Client: The target is CopC, a periplasmic copper homeostasis protein from Alphaproteobacteria, and the binder is a nanobody.

Target sequence: MRRVFVSAAAALLVVAGAANAHPKLVSATPATNATVAKPARVTLRFSEKLMPKFSGADLMMTGMNGMKHAPMKVASAATVAPDGRTLVITPKSPLGAGTYSVAWHVVSADTHRITGNHAFAVK

Starting nanobody: EVQLVESGGGLVQTGDSLRLSCAASGSISSDDLMAWFRQAPGKQRELVARVELYDDTHYADFAKVRFTISRDTAKQTVYLQMSSLRPEDTAVYYCAVISRYPDYWGQGTQVTVSS

Co-folded model of the target and the binder:
């Protein structure tokens, strides 16, 4: 019996910030460093609305067969969801088993840019 | 290479007006935003105003009534007209060009508003 408890510990405190707060990554699926089967997409939810034109991401495969390798770009599209706060990264083809990283960059509606990386694995 | 040079800052008194200018050297896209930010001592940098394609503008709430952003596209220059200045407007004002990626920033110009 396997319990896949994605702990509520990934539900970080959302700082409903002052009008001048920078956007922050609030949650992600797959969760940070999670191992998942056959994800159809990666979603990154931010604390503020995003400007779609200036927001995007690259998906990289960083390892296979238990071995790390130089990052290899994976064909994908990044779009902002209708809620205006979620960056959705959709691979062009199903993801194979391995380790992955998303290099993202977003701009909030109040024109603040942040960047980051989000890692996960596929079994 | 894009360089941004701000000018027009200085020491003024409450109620005065100032006009900041920022000229971009090098090529920027007509799709890019030009914007003014400010950073007061001990505070995070915050948007003052931005101007988008076709001169669409957006202002922070504190700036909506007292400040006006505009640009001269031919000169690649953005302006910030500040009126009715208050001591809380004291900050370093930064010019920025926000592109698809990366962004460009000036070194900043100090505005100090005395009582």
């Amino acid at each position: 019996m396997r319990r896949v408890f994605v702990s509520a510990a990934a539900a970080l405190l959302v700082v409903a910030g002052a009008a001048n707060a920078h956007p922050k990554l609030v949650s992600a699926t797959p969760a940070t460093n999670a191992t998942v089967a056959k994800p159809a997409r990666v979603t990154l939810r931010f604390s503020e609305k995003l400007m779609p034109k200036f927001s995007g991401a690259d998906l990289m495969m960083t390892g296979m067969n238990g071995m790390k390798h130089a990052p290899m770009k994976v064909a994908s599209a990044a779009t902002v969801a209708p809620d205006g706060r979620t960056l959705v990264i959709t691979p062009k083809s199903p993801l194979g088993a391995g380790t992955y990283s998303v290099a993202w960059h977003v701009v909030s509606a109040d024109t603040h840019r942040i960047t980051g990386n989000h890692a996960f694995a596929v079994k | 290479e894009v360089q941004l040079v701000e000018s027009g800052g200085g020491l003024v008194q409450t109620g005065d007006s100032l006009r900041l200018s920022c000229a971009a050297s090098g090529s920027i896209s007509s799709d890019d935003l030009m914007a003014w930010f400010r950073q007061a001592p001990g505070k995070q940098r915050e948007l003052v105003a931005r101007v988008e394609l076709y001169d669409d503008t957006h202002y922070a709430d504190f700036a909506k009534v007292r400040f006006t952003i505009s640009r001269d596209t031919a000169k690649q220059t953005v302006y910030l007209q500040m009126s009715s200045l208050r001591p809380e407007d004291t900050a370093v004002y930064y010019c920025a060009v926000i592109s698809r990626y990366p962004d460009y920033w000036g070194q900043g110009t100090q505005v100090t508003v005395s009582s």

How does this design sit on CopC?

Consultant: All structures and binding effects here are predicted, and none is measured. Numbering is sequential along each chain, with no antibody scheme.

In the binder's CDR1, the Asp31 backbone hydrogen-bonds to target Lys53, and Leu33 rests against target Met51 and Phe54. Arg50 in CDR2 touches target Met51 and hydrogen-bonds to target Thr111 and the Ala109 backbone. Framework residues Phe37, Arg45 and Leu47 meet the target from Asp110 to His112. CDR3 lies across target Lys53, Phe54, His105, Arg113 and Thr115. Each mutant is compared with the parent sequence, meaning the best design so far.

Client: What happens with I98V and R100D in CDR3?

Consultant: Ile98 touches target Phe54. Arg100 lies against target Lys53 and hydrogen-bonds to its backbone, while its own backbone bonds to target Arg113. The mutant is inferior by the score. It has no reliable placement on CopC, so contacts cannot explain why.

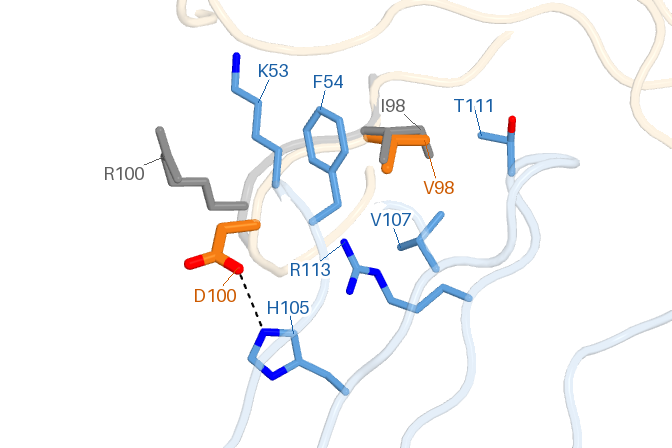
I98V and R100D near target Lys53, Phe54 and Arg113, with old side chains gray, new ones orange and target residues blue. Dashes in these pictures mark polar contacts in a single prediction; the discussion ignores those that don't recur across predictions.

Client: And I98V alone?

Consultant: This trims a carbon from the side chain touching target Phe54, and is expected to reduce affinity. The pose is uncertain, but this parent may need isoleucine's extra reach.

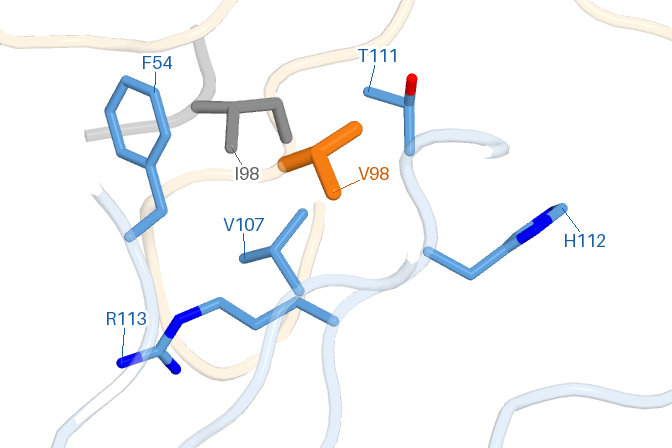
I98V near target Phe54, Val107 and Thr111.

Client: What about E52T with R100Y?

Consultant: Glu52 in CDR2 only grazes target Met51, while Arg100 engages target Lys53 and Arg113. The modelled interface deteriorates. No dependable pose emerges, and neither change can be blamed separately.

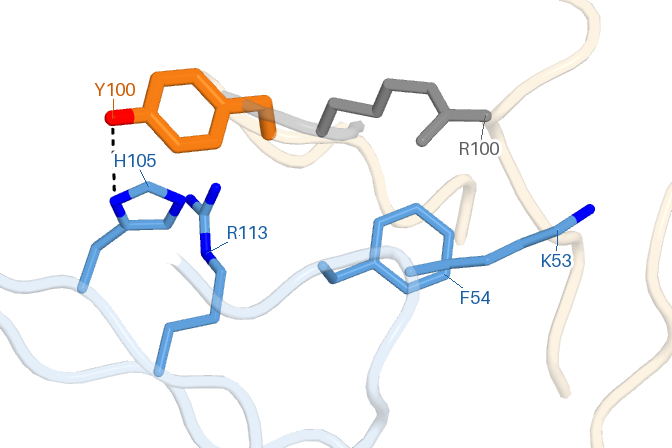
R100Y near target Lys53, Phe54, His105 and Arg113.

Client: Suppose R100Y comes with R50L.

Consultant: Besides replacing Arg100, this removes the CDR2 arginine that meets target Met51, Ala109 and Thr111. The mutant is inferior by the score, and its placement is unresolved. Leucine cannot make side-chain hydrogen bonds, which may contribute.

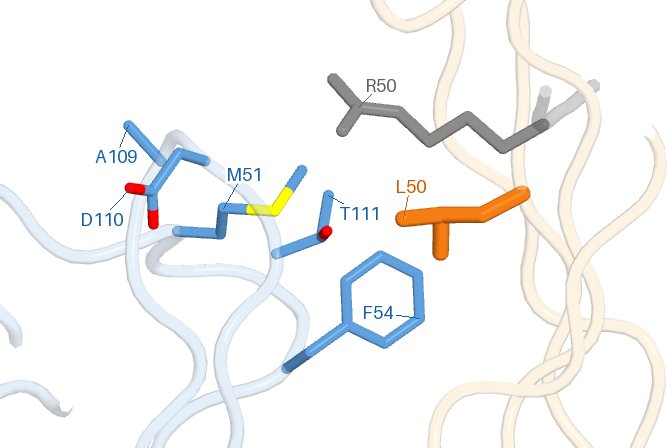
R50L near target Met51, Ala109 and Thr111.

Client: How do R100D and D103Q fare?

Consultant: Both original residues contact target Arg113, Arg100 through its backbone and Asp103 through a salt bridge. The pair is expected to reduce affinity. With no trustworthy pose, the cause stays open.

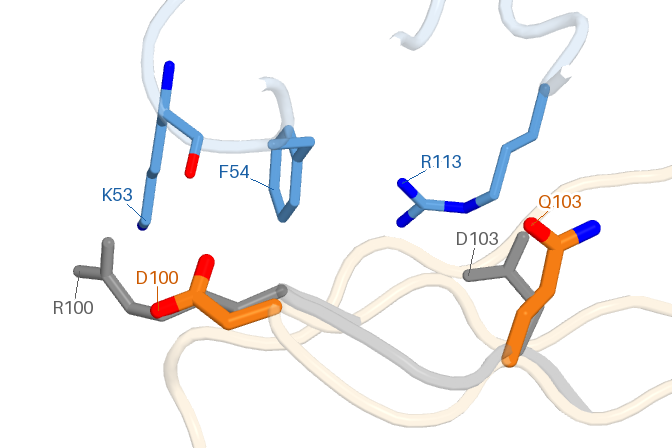
R100D and D103Q overlaid on the parent's pose, near target Lys53, Phe54 and Arg113.

Client: What of R50K with Y101Q?

Consultant: Arg50 hydrogen-bonds to target Ala109 and Thr111, and Tyr101 in CDR3 lies against target His105, Arg113 and Thr115. The modelled interface deteriorates, leaving no clear binding arrangement. Losing arginine's branched hydrogen-bonding group or tyrosine's ring could each matter.

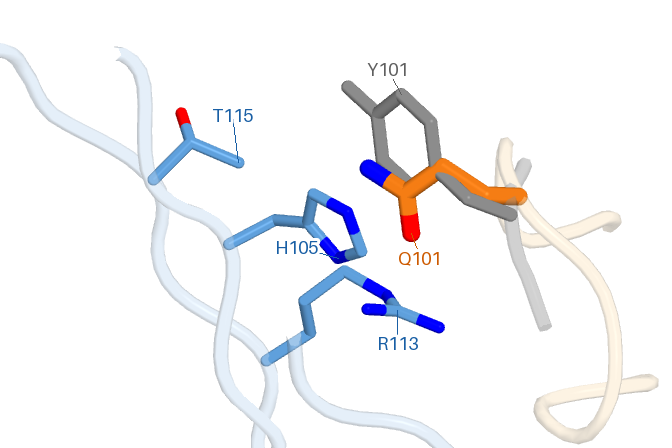
Y101Q overlaid on the parent's pose, near target His105, Arg113 and Thr115.

Client: And H58K in CDR2?

Consultant: His58 makes no consistent contact with CopC. The mutant is inferior by the score and cannot be placed reliably. The contacts offer no explanation.

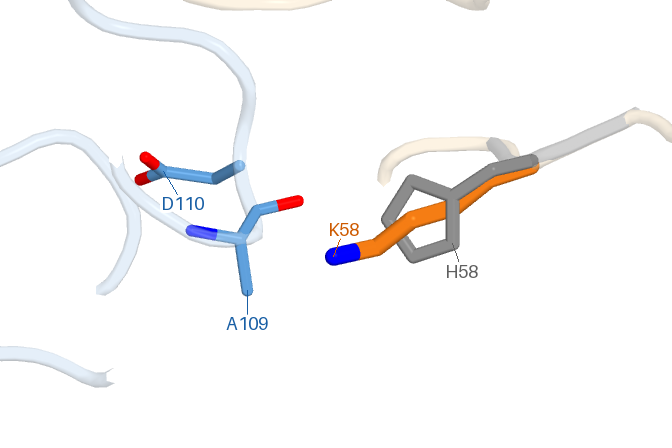
H58K overlaid on the parent's pose, near target Ala109 and Asp110.

Client: What do L33F and R100K do?

Consultant: Leu33 sits against target Met51 and Phe54, and Arg100 alongside target Lys53. The changes are expected to reduce affinity, and the pose is uncertain. Phenylalanine may be too bulky there, though its effect is not isolated.

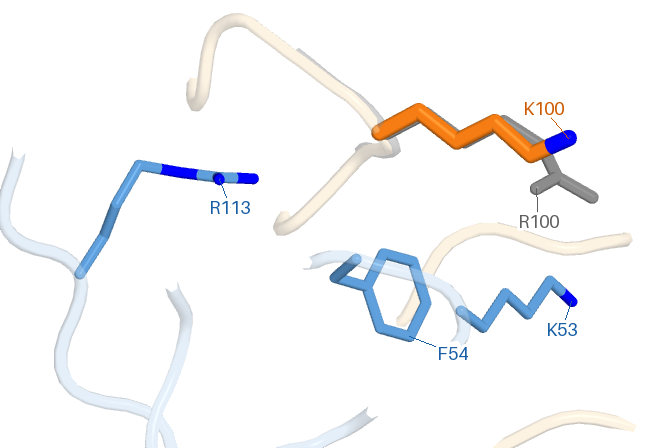
R100K overlaid on the parent's pose, near target Lys53, Phe54 and Arg113.

Client: What about D103T?

Consultant: This replaces the CDR3 aspartate that forms the salt bridge with target Arg113. The modelled interface improves, and the mutant becomes the parent sequence. Thr103 hydrogen-bonds to that arginine, and binder Phe37 gains contact with target His112. A small, neutral polar group may let the framework settle closer, so Arg113 seems not to need a charged partner here.

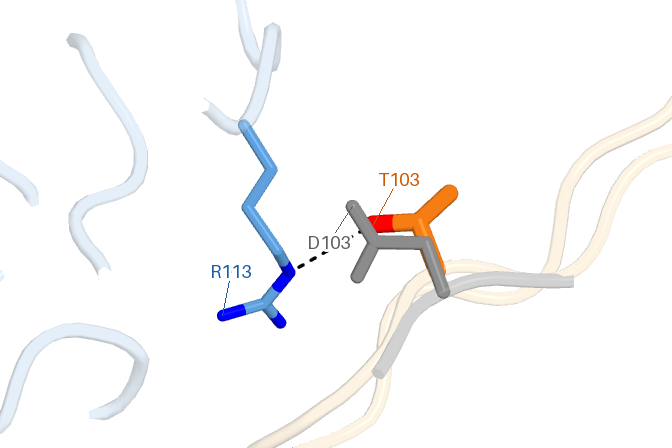
D103T beside target Arg113, with the earlier binder overlaid on the new pose.

Client: How do L33Y and R100S fare on that parent?

Consultant: Leu33 touches target Met51 and Phe54, while Arg100 now keeps only its backbone bond to target Arg113. The mutant is far inferior by the score. It lacks a reliable pose, so crowding by the larger Tyr33 is only a possibility.

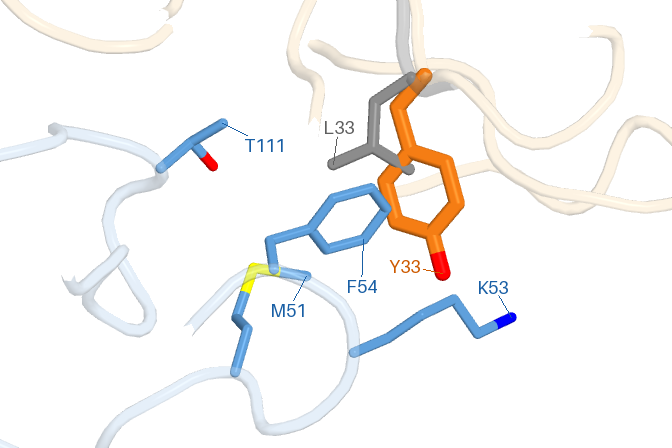
L33Y overlaid on the parent's pose, near target Met51, Lys53 and Phe54.

Client: And R100Y with P102A?

Consultant: Arg100 has that backbone bond, and Pro102, also in CDR3, just brushes target Arg113. The pair is expected to enhance affinity greatly, and both changes join D103T in the parent sequence.

Tyr100 lies against target Phe54, Gly56 and His105, and its backbone hydrogen-bonds to His105 and Arg113. The Ala102 backbone also bonds to target Arg113. Binder Leu47 gains contact with target Asp110, and binder Ile98 with target Val107, while Tyr101 loses its packing against target His105, Arg113 and Thr115.

The new ring plausibly fills space over the glycine, which has no side chain. Replacing proline frees the backbone and supplies an amide hydrogen, perhaps letting the loop adjust. Earlier mutants containing R100Y are inferior by the score, so the tyrosine's value may depend on its surroundings, and the credit belongs to the pair.

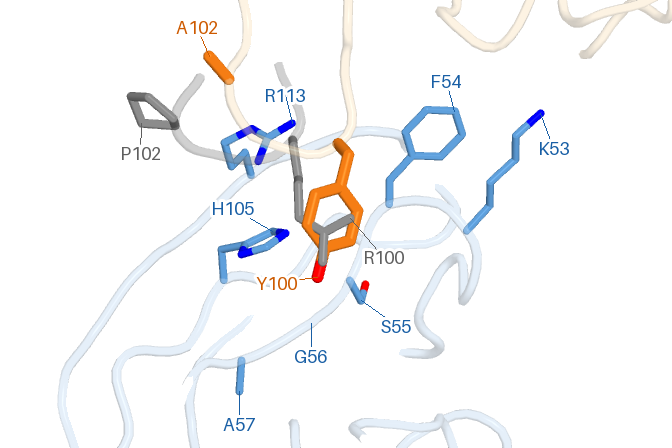
R100Y and P102A near target Phe54, Gly56, His105 and Arg113.

Client: What happens with I98V and S99T?

Consultant: Ile98 now touches target Phe54, Val107 and Thr111, and the Ser99 backbone bonds to target Arg113. The mutant is superior by the score and becomes the parent sequence. Val98 keeps the Phe54 and Val107 contacts, Thr99 keeps the backbone bond, and binder Leu33 and Arg50 gain packing against target Thr111.

Since I98V alone is unfavorable in the starting design, either the remodelled loop suits valine or Thr99 compensates. Threonine favors an extended backbone, which could help beside the target's strand.

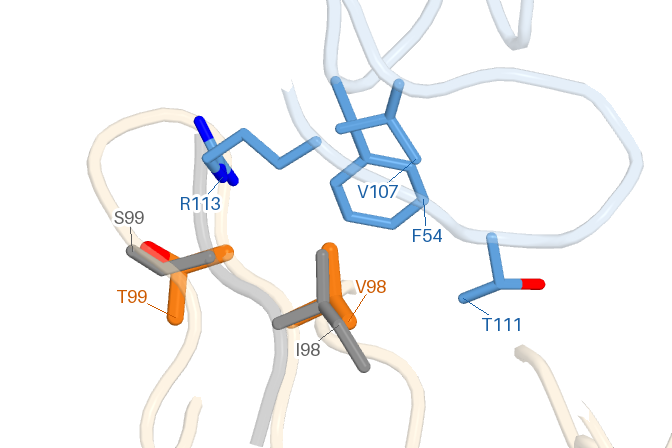
I98V and S99T near target Phe54, Val107, Thr111 and Arg113.

Client: What about L33Y with Y101F?

Consultant: Leu33 nestles among target Met51, Phe54 and Thr111, whereas Tyr101 now only skims target Arg113. The modelled interface deteriorates sharply, with no dependable pose. Every mutant with a ring at position 33 loses ground, suggesting limited room, although each carries another change.

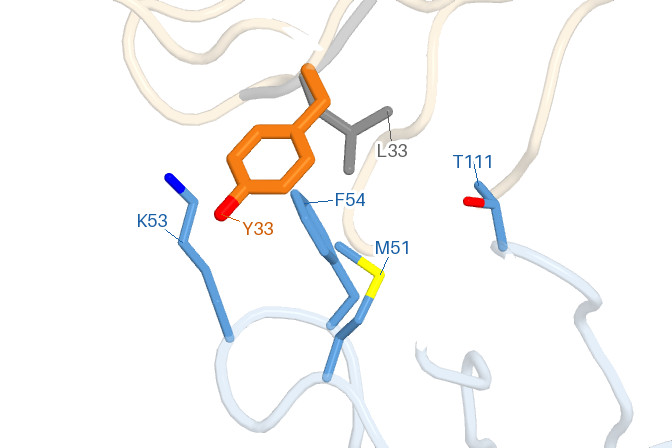
L33Y near target Met51, Phe54 and Thr111.

Client: How does H58K fare on this parent?

Consultant: His58 now lightly touches target Ala109. The mutant is about level by the score, so the parent sequence stays. Lys58 hydrogen-bonds to the Ala109 backbone and forms a salt bridge with target Asp110. The cost of shedding water and ordering a flexible lysine may cancel those gains.

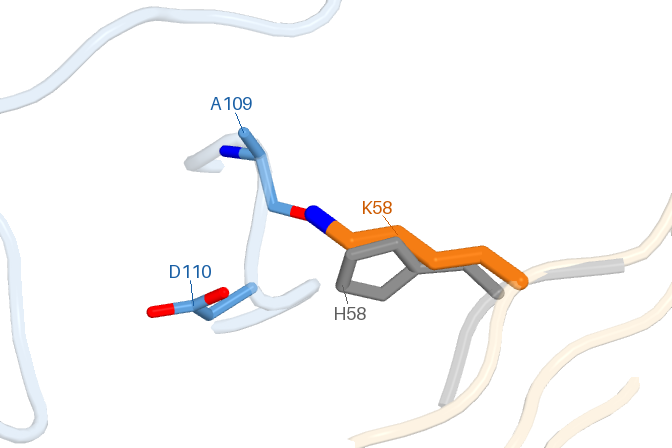
H58K near target Ala109 and Asp110.

Client: And V98Y?

Consultant: Val98 rests against target Phe54 and Val107. The change is expected to reduce affinity greatly. Tyr98 keeps those contacts, touches target Thr111 and hydrogen-bonds to its backbone. However, binder Asp31 loses its bond to target Lys53, and binder Leu33 and Phe37 lose contact with target Thr111 and His112, respectively. The large ring probably wedges the surfaces apart.

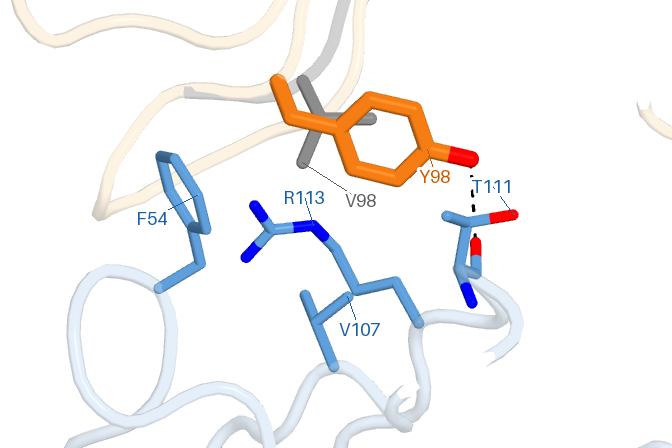
V98Y near target Phe54, Val107 and Thr111.

Client: What do S30D and H58K do together?

Consultant: Ser30 in CDR1 has no lasting target contact, and His58 grazes target Ala109. Predicted affinity is essentially unchanged, and neither change is kept. Asp30 finds no steady partner, while Lys58 bonds to the Ala109 backbone without the salt bridge. These peripheral positions appear to add little.

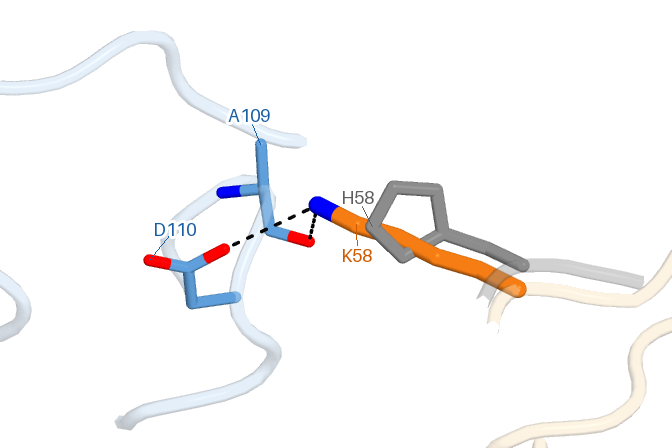
H58K beside target Ala109 and Asp110.

Client: Which design is best overall?

Consultant: The one carrying I98V, S99T, R100Y, P102A and D103T, all in CDR3. It is far superior to the start by the score, and its interface is predicted with confidence.

Final sequence: EVQLVESGGGLVQTGDSLRLSCAASGSISSDDLMAWFRQAPGKQRELVARVELYDDTHYADFAKVRFTISRDTAKQTVYLQMSSLRPEDTAVYYCAVVTYYATYWGQGTQVTVSS

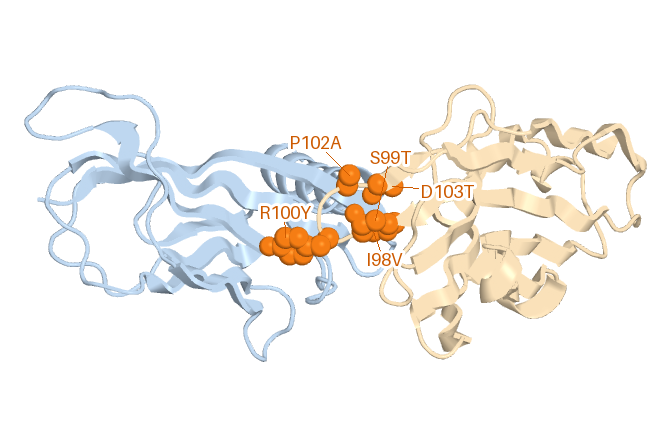
The final complex, with CopC pale blue, the nanobody pale orange and side chains that differ from the start as orange spheres.

Client: What does this target want from a binder?

Consultant: The predictions favor a CDR3 that covers target Phe54 and hydrogen-bonds along the strand at Arg113. That means a compact hydrophobic residue at binder position 98 against target Phe54 and Val107, and Tyr100, paired with Ala102, over target Phe54, Gly56 and His105. The backbones of Thr99, Tyr100 and Ala102 engage target Arg113, helped by the small, polar Thr103.

Elsewhere, they favor keeping aliphatic Leu33 against target Met51 and Phe54, the Asp31 backbone at target Lys53, and Arg50 bonded to target Ala109 and Thr111. Framework Phe37, Arg45 and Leu47 complete the surface along target Asp110 to His112.

They disfavor tyrosine at 98 and, less certainly, aromatic rings at 33, and show no benefit from added charges at 30 and 58. A new contact appears worthwhile only when the rest of the interface can accommodate it.